An arginine gives this site its most distinctive feature: it stands in a strand of the target, exposes a positive charge beside a mostly greasy surface, and offers a binder the chance of a salt bridge. The target is the AMP-activated protein kinase glycogen-binding domain-containing protein from a Gemmatimonadota bacterium, and the chain modelled here may be only one domain of it. The binder is a nanobody, a single antibody domain that reaches its target mainly through three loops, CDR1, CDR2 and CDR3. Every structure here is a computed model, and every binding change is a difference in how a structure prediction model scores the interface of each variant; nothing is measured.

Target sequence: MRNPTPRRPPTWDPVQRGRAPAAADGEATLAPQIEIRPAGDRGVRLLVRAPGASSVELAADFTDWHPVMLERVMEEGAWQLLLPVASGLHRLNVRIDGGKWIAPAGTTRSADEFGSEVGIVAVP

Starting nanobody: QVQLQESGGGLVQAGGSLRLSCAVSGITVSNRNMYWYRQAPGKQRELVAIILDIGIALYADSAKGRFTISRDNTKNTVYLQMDNLKPEDTAVYYCNAWSDGVEYWGQGTQVTVSS

Residues are numbered sequentially along each chain as shown, not by an antibody numbering scheme.

In the starting model, the arginine is the target's Arg42. The binder's Glu103, in CDR3, forms a salt bridge with it, and the framework residue Tyr37 hydrogen-bonds to it. Next to it, the target's Leu81, Leu82, Leu83 and Pro84 make a greasy patch, met by the binder's Tyr35 from CDR1, Leu47 from the framework, and Leu52 and Leu58 from CDR2. A target loop running through His66, Pro67, Val68 and Met69 lies against CDR2, where the binder's Asp53 hydrogen-bonds to the backbone of Met69 and Ile54 touches His66 and Val68. The binder's Asn33, in CDR1, also bonds to the Met69 backbone and to the target's Glu71. Finally, the binder's Trp98, in CDR3, covers the target's Glu71, Val73 and Gln80. This starting nanobody is the first reference; each mutant is compared with the reference of the moment and replaces it only if it scores better.

The first mutant carries I54M, a substitution in CDR2. It is superior by the score and becomes the reference. Ile54 rests against the target's His66 and Val68, whereas Met54 keeps only the His66 contact. Methionine is longer and more flexible than isoleucine and just as greasy, so it suits the same kind of surface, but the listed contacts do not explain the gain.

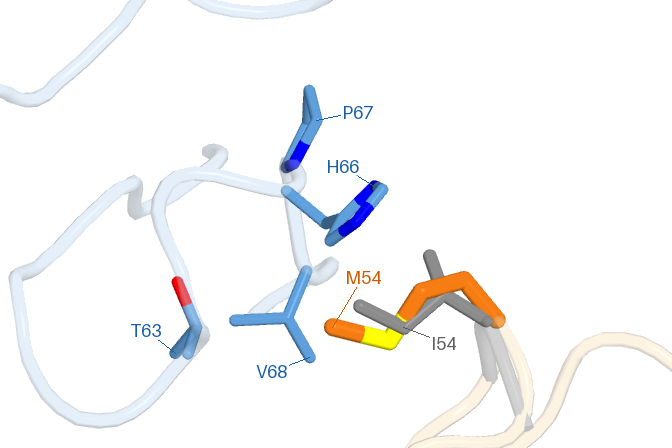
Close-up of I54M, with the old side chain in gray, the new one in orange and the target's Thr63, His66, Pro67 and Val68 in blue. In every panel, a dashed line is a polar contact in that particular model; the text goes by what most predictions agree on, which may be fewer bonds.

Next come D53N + M54I, neighbours in CDR2. Together they are predicted to impair binding, so the reference keeps Asp53 and Met54. Asn53 still bonds to the backbone of the target's Met69 and touches Val68 and Met69, while Ile54 recovers its contact with Val68. The binder's Tyr37 also gains a bond to the target's Arg42. The contacts therefore look no poorer. Loss of aspartate's negative charge may matter, but the pair does not separate that from the return of isoleucine.

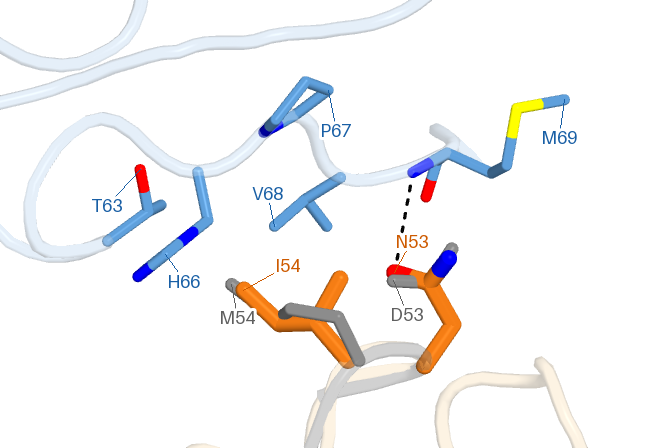
Close-up of D53N + M54I beside the target's Thr63, His66, Pro67, Val68 and Met69.

W98N + G101E alters two CDR3 positions at once. The modelled interaction gets much weaker, and neither substitution is kept. In the reference, Trp98 spreads over the target's Glu71, Val73 and Gln80, and Gly101 shares a backbone-to-backbone hydrogen bond with the target's Arg72. The model does not place either new residue with confidence, so their contacts cannot be read. Asparagine is much smaller than tryptophan and not aromatic, which probably leaves part of that surface uncovered; how much the glutamate adds to the loss is unknown.

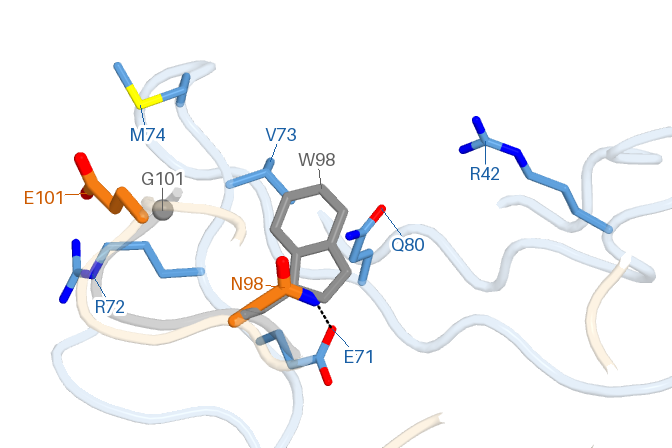
Close-up of W98N + G101E near the target's Arg42, Glu71, Arg72, Val73, Met74 and Gln80.

The mutant D53R places a long, positively charged side chain in CDR2 where the reference has a short, negative one. It is predicted to be strongly deleterious and is set aside. Asp53 touches the target's Val68 and bonds to the backbone of Met69; Arg53 touches Met69 but loses the bond. The binder's Tyr37 gains a bond to the target's Arg42, with no rescue of the score. Reversed charge and greater bulk are the likely reasons.

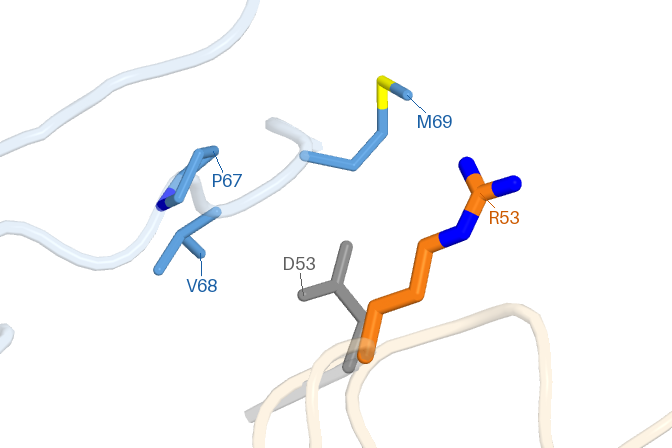
Close-up of D53R against the target's Pro67, Val68 and Met69.

At the same CDR2 position, D53H is far inferior by the score, and Asp53 stays in the reference. Yet on paper the histidine does more: its side chain bonds to the backbones of the target's Pro67 and Met69, and it rests against Val68 and Met69. Elsewhere in the binder, Tyr37 bonds to the target's Arg42, Glu46 reaches Asp41 and Met54 reaches Val68. These added contacts do not explain the drop.

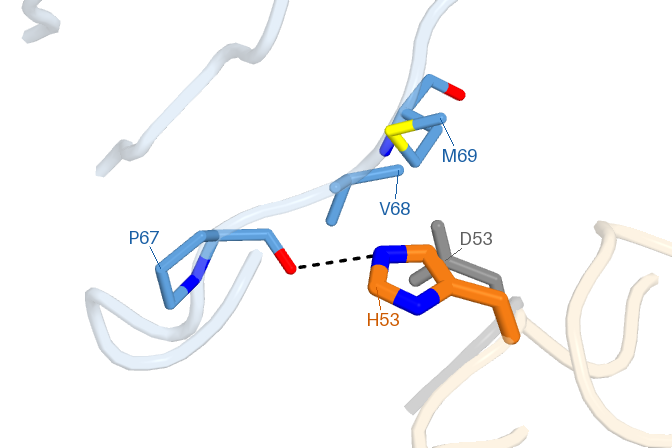
Close-up of D53H with the target's Pro67, Val68 and Met69.

L52G + G101S joins a CDR2 substitution to one in CDR3. The mutant is predicted to be neutral, and the reference is unchanged. Leu52 lies on the target's Thr63 and Val68, and Gly52, having no side chain to speak of, only grazes Val68. In CDR3, Ser101 replaces glycine's backbone-to-backbone bond with one from its side chain to the backbone of the target's Arg72, and it also touches Val73 and Met74. The new serine contacts may offset the lost leucine, but the pair cannot show this.

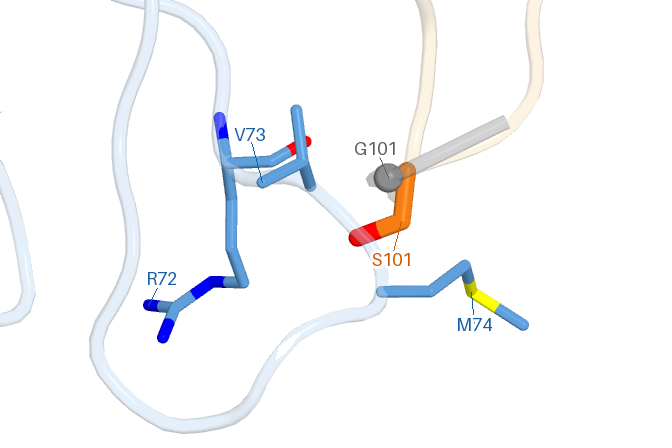
Close-up of G101S, one of this mutant's two substitutions, by the target's Arg72, Val73 and Met74.

With D53E, the CDR2 residue keeps its negative charge and grows a little longer. The predicted effect is strongly deleterious, and the aspartate remains. Glu53 still bonds to the backbone of the target's Met69 and touches that residue, though it leaves Val68. The binder's Tyr37, Glu46 and Met54 pick up contacts with the target's Arg42, Asp41 and Val68 respectively. Since the charge is the same, the extra length is the likelier fault.

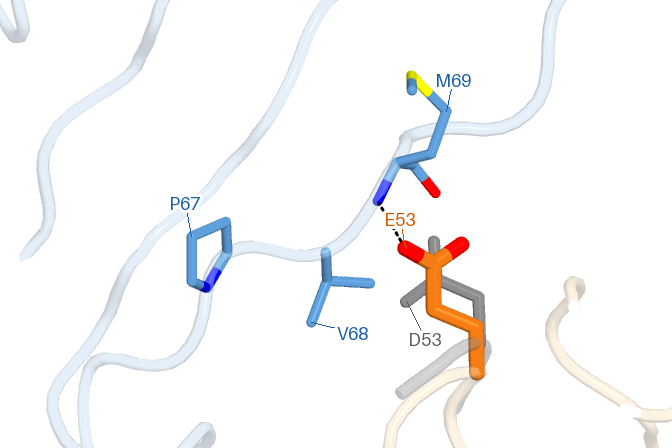
Close-up of D53E facing the target's Pro67, Val68 and Met69.

N33D + Y59R touches CDR1 and CDR2 together. By the score this mutant is far inferior, and the reference stands. Asn33 bonds to the backbone of the target's Met69 and to Glu71, while Tyr59 makes only slight contact with Pro84. Neither new residue is placed confidently. An aspartate near the target's Glu71 would set two negative charges close together, a plausible source of repulsion, but Arg59 may share the blame.

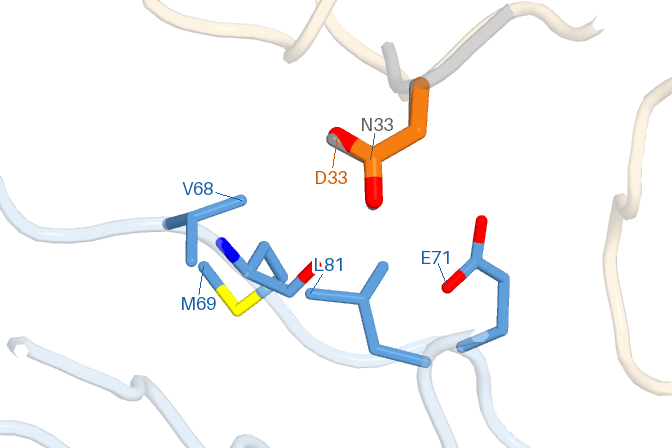
Close-up of N33D, the variant laid onto the earlier design's pose, near the target's Val68, Met69, Glu71 and Leu81.

D53R + L58I returns arginine to position 53 and changes a second CDR2 residue. Binding is again predicted to be greatly impaired, and neither substitution enters the reference. Arg53 now makes only faint contact with the target's Met69, without the aspartate's bond, and the binder's Met54 loses His66. Ile58 touches the target's Pro84 just as Leu58 does. Arg53 alone is already strongly deleterious, so this mutant says little about isoleucine at 58.

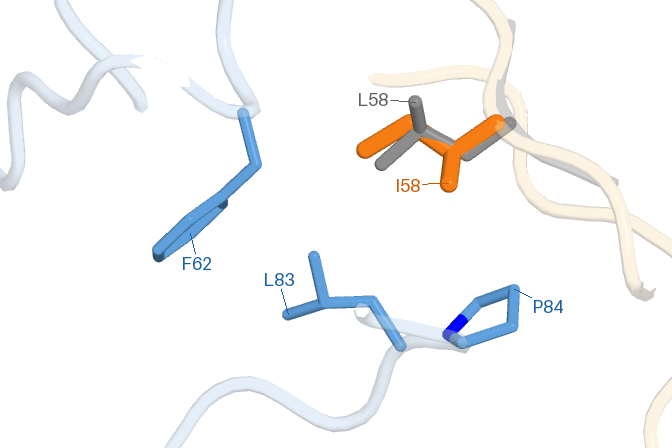
Close-up of L58I alongside the target's Phe62, Leu83 and Pro84.

L52I + D100Y pairs a small reshaping in CDR2 with a large aromatic residue in CDR3. The modelled interaction becomes much weaker, and the reference holds. Ile52 keeps the target's Val68 but gives up Thr63; Tyr100 grazes Arg72 where Asp100 grazes Met74. Around them, the binder's Tyr35 gains a bond to the Leu82 backbone and Ile50 gains Leu81, but Asp53 loses both Val68 and its bond to the Met69 backbone, and Met54 loses His66. The loss of those CDR2 contacts fits the poorer score, though which substitution causes it is unclear.

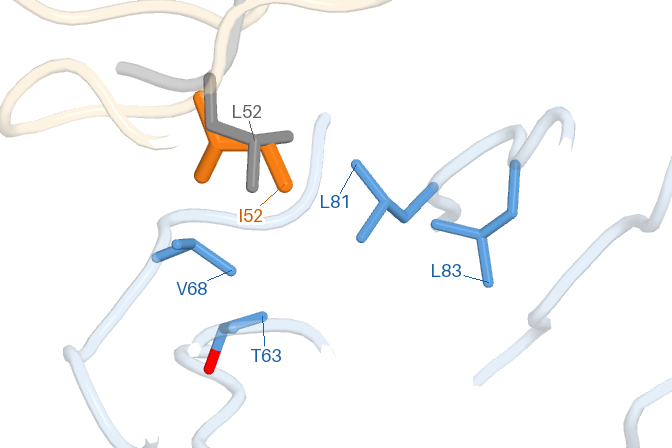
Close-up of L52I and the target's Thr63, Val68, Leu81 and Leu83.

The CDR2 pair D53V + M54N swaps a charged residue for a greasy one and a greasy residue for a polar one. It is predicted to be strongly deleterious, and both original residues stay. Val53 has no steady contact with the target, and it cannot replace the aspartate's side-chain hydrogen bond. Asn54 merely brushes the target's His66, Pro67 and Val68. The binder's Tyr37 gains a bond to Arg42, which does not make up the deficit. The two losses cannot be weighed separately.

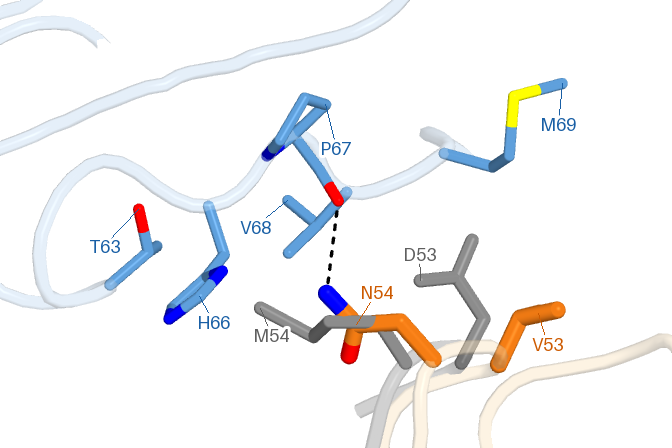
Close-up of D53V + M54N at the target's Thr63, His66, Pro67, Val68 and Met69.

In Y59R + G101N, one substitution lies in CDR2 and the other in CDR3. The mutant is far inferior by the score, leaving the reference as it is. Arg59 brushes the target's Pro84 much as Tyr59 does. Asn101 gives up glycine's backbone bond to Arg72 but lies against Arg72, Val73 and Met74. The binder's Tyr37, Glu46 and Met54 also gain contacts with Arg42, Asp41 and Val68. Nothing in these contacts accounts for so large a drop, and the pair leaves the responsible residue open.

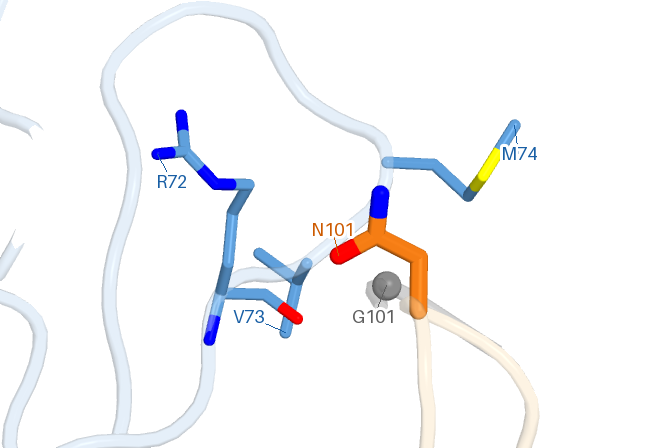
Close-up of G101N with the target's Arg72, Val73 and Met74.

I56L + Y59L puts two leucines into CDR2. The pair is predicted to be beneficial, and both residues join the reference. Ile56 touches the target's Thr63 and His66, whereas Leu56 keeps only Thr63. Leu59, like the tyrosine before it, barely meets Pro84. Both leucines are greasy, as suits the surroundings, but the contacts do not explain the gain, nor can it be assigned to either one.

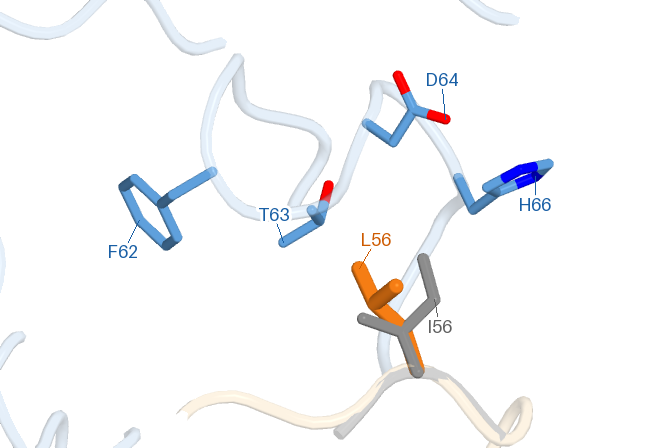
Close-up of I56L near the target's Phe62, Thr63, Asp64 and His66.

D53N + L56I takes position 56 back to isoleucine and removes the charge at 53, all within CDR2. Binding is predicted to be greatly impaired, so Asp53 and Leu56 remain. Asn53 preserves the aspartate's contacts with the target's Val68 and Met69, including the bond to the Met69 backbone. Ile56 trades Thr63 for His66. Other binder residues shift too: Asn33 no longer touches Glu71 and Ile50 leaves Pro84, while Leu58 gains Leu83. The missing charge may contribute, but the two substitutions are not separated.

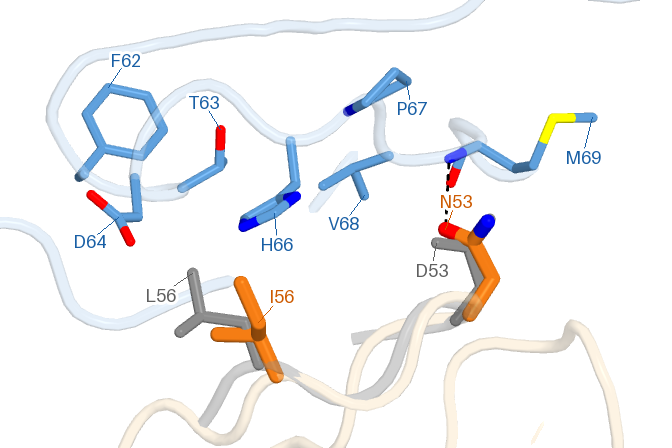
Close-up of D53N + L56I around the target's Phe62, Thr63, Asp64, His66, Pro67, Val68 and Met69.

G101A tests a small change in CDR3 on its own. It is predicted to be neutral, and glycine stays in the reference. Ala101 loses the backbone-to-backbone bond with the target's Arg72 but gains contact with Arg72, Val73 and Met74. A methyl group adds a little greasy surface, which may balance the lost bond.

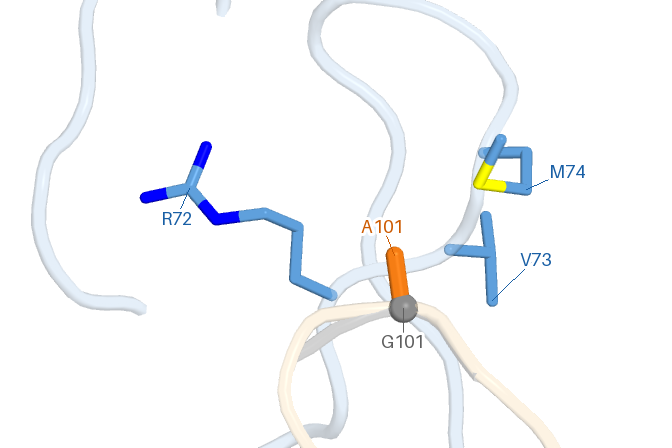
Close-up of G101A by the target's Arg72, Val73 and Met74.

D53N + M54T changes the same CDR2 neighbours as two earlier mutants. The modelled interaction gets much weaker, and the reference does not move. Asn53 again keeps every listed contact of the aspartate, and Thr54 still touches the target's His66. Farther off, the binder's Asn33 loses its packing against Glu71, and Leu52 loses Leu81. Threonine is shorter and more polar than methionine, which may weaken the greasy contact, but Asn53 could be equally responsible.

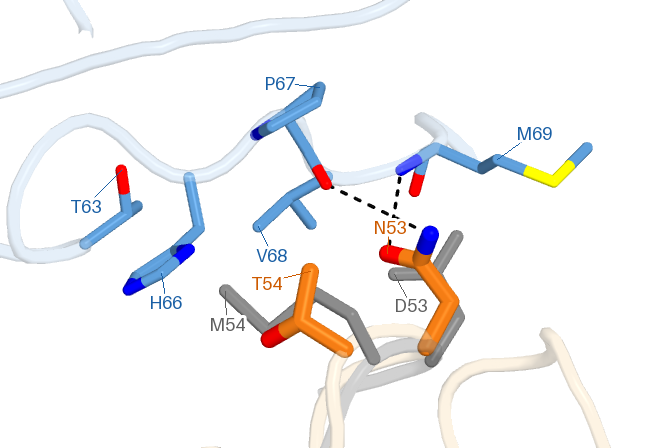
Close-up of D53N + M54T against the target's Thr63, His66, Pro67, Val68 and Met69.

I50P introduces a proline at the start of CDR2. By the score it is far inferior, and isoleucine is retained. Pro50 actually touches more of the target, meeting Leu83 as well as Pro84. Meanwhile, the binder's Leu47 gains a backbone bond with Asp41 but leaves Leu82 and Pro84, and Asn33 leaves Glu71. Proline's rigid ring limits the shapes a backbone can take, so a disturbed CDR2 is a reasonable inference.

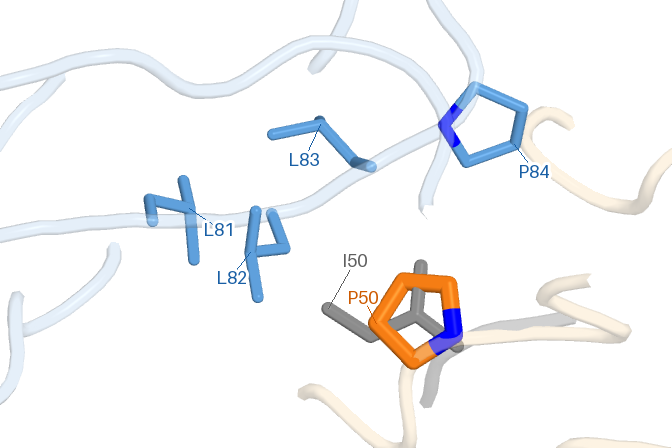
Close-up of I50P next to the target's Leu81, Leu82, Leu83 and Pro84.

L58N puts a polar side chain at a CDR2 position facing greasy residues. It is predicted to be strongly deleterious, and Leu58 stays. The leucine lies against the target's Phe62 and Pro84; Asn58 holds on to Pro84 alone. The binder's Leu47, Ile50 and Leu52 also lose contacts with Leu82, Pro84 and Leu81. Asparagine's polarity probably suits this patch poorly.

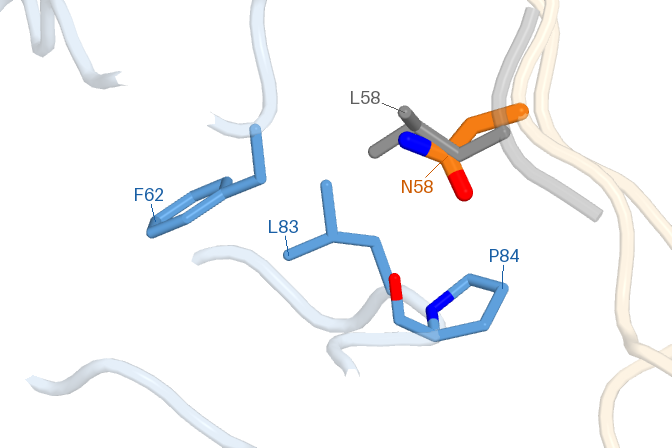
Close-up of L58N beside the target's Phe62, Leu83 and Pro84.

Y35W + G101A combines a larger aromatic residue in CDR1 with the CDR3 alanine. The mutant is superior by the score, and both substitutions enter the reference. Tyr35 bonds to the target's Glu71 and to the backbone of Leu82, and touches both residues. Trp35 gives up the Glu71 bond, keeps the one to the Leu82 backbone, and lies against Glu71 and Leu81. Ala101 makes the same contacts as it does alone. Because G101A by itself is neutral against this same reference, the gain points to Trp35, whose broader greasy surface suits the leucines, although the two may act together.

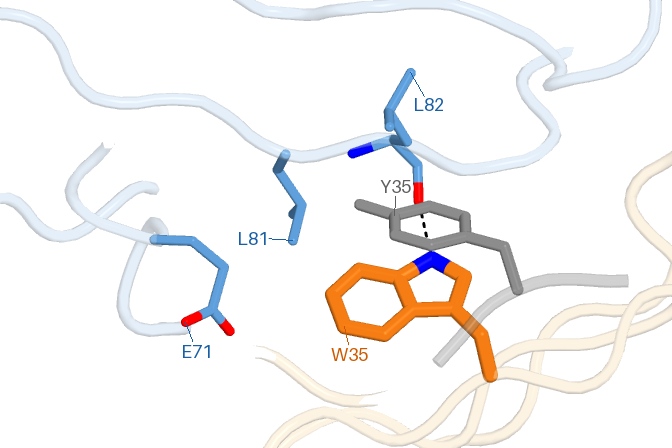
Close-up of Y35W over the target's Glu71, Leu81 and Leu82.

This last mutant is the best design overall, and it is predicted to be far superior to the starting nanobody. It carries Y35W, I54M, I56L, Y59L and G101A.

Final nanobody: QVQLQESGGGLVQAGGSLRLSCAVSGITVSNRNMWWYRQAPGKQRELVAIILDMGLALLADSAKGRFTISRDNTKNTVYLQMDNLKPEDTAVYYCNAWSDAVEYWGQGTQVTVSS

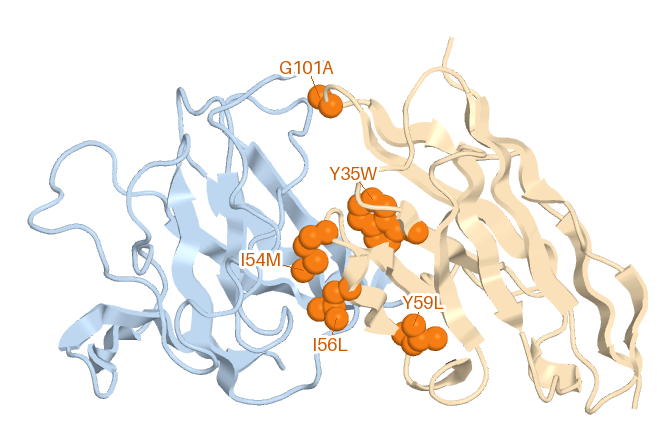
The whole final complex, with the target in pale blue, the binder in pale orange and the side chains that differ from the start as orange spheres.

What this target wants, as far as the predictions go, is a greasy, closely fitted binder with a few well-placed polar groups. Position 53 gives the most consistent lesson: keep the short, negative aspartate that bonds to the backbone of the target's Met69. Arginine, histidine and glutamate each score far worse alone; valine and asparagine also lose, but only in company. Several of these replacements keep the bond, so the bond alone is not enough.

Around it, the predictions favor greasy side chains: methionine at 54, which beats isoleucine directly, and leucine at 58, where asparagine fails alone. Leucines at 56 and 59 are favored as a pair. Position 50 should not be proline. Position 52 is less settled, since glycine is tolerated alongside Ser101 while isoleucine fails alongside Tyr100.

In CDR1, a large aromatic residue at 35 suits the target's Leu81 and the backbone of Leu82, with tryptophan probably better than tyrosine. Asn33 is worth keeping for its bonds to Met69 and Glu71, though aspartate there is tried only with Arg59. In CDR3, Trp98 covers Glu71 and Val73, and its replacement is tried only together with Glu101. Position 101 accepts glycine or alanine and perhaps serine; asparagine and glutamate appear only in losing pairs. Glu103 is never varied, but its salt bridge with the target's Arg42 lasts from the first model to the final one, a sound reason to leave it in place.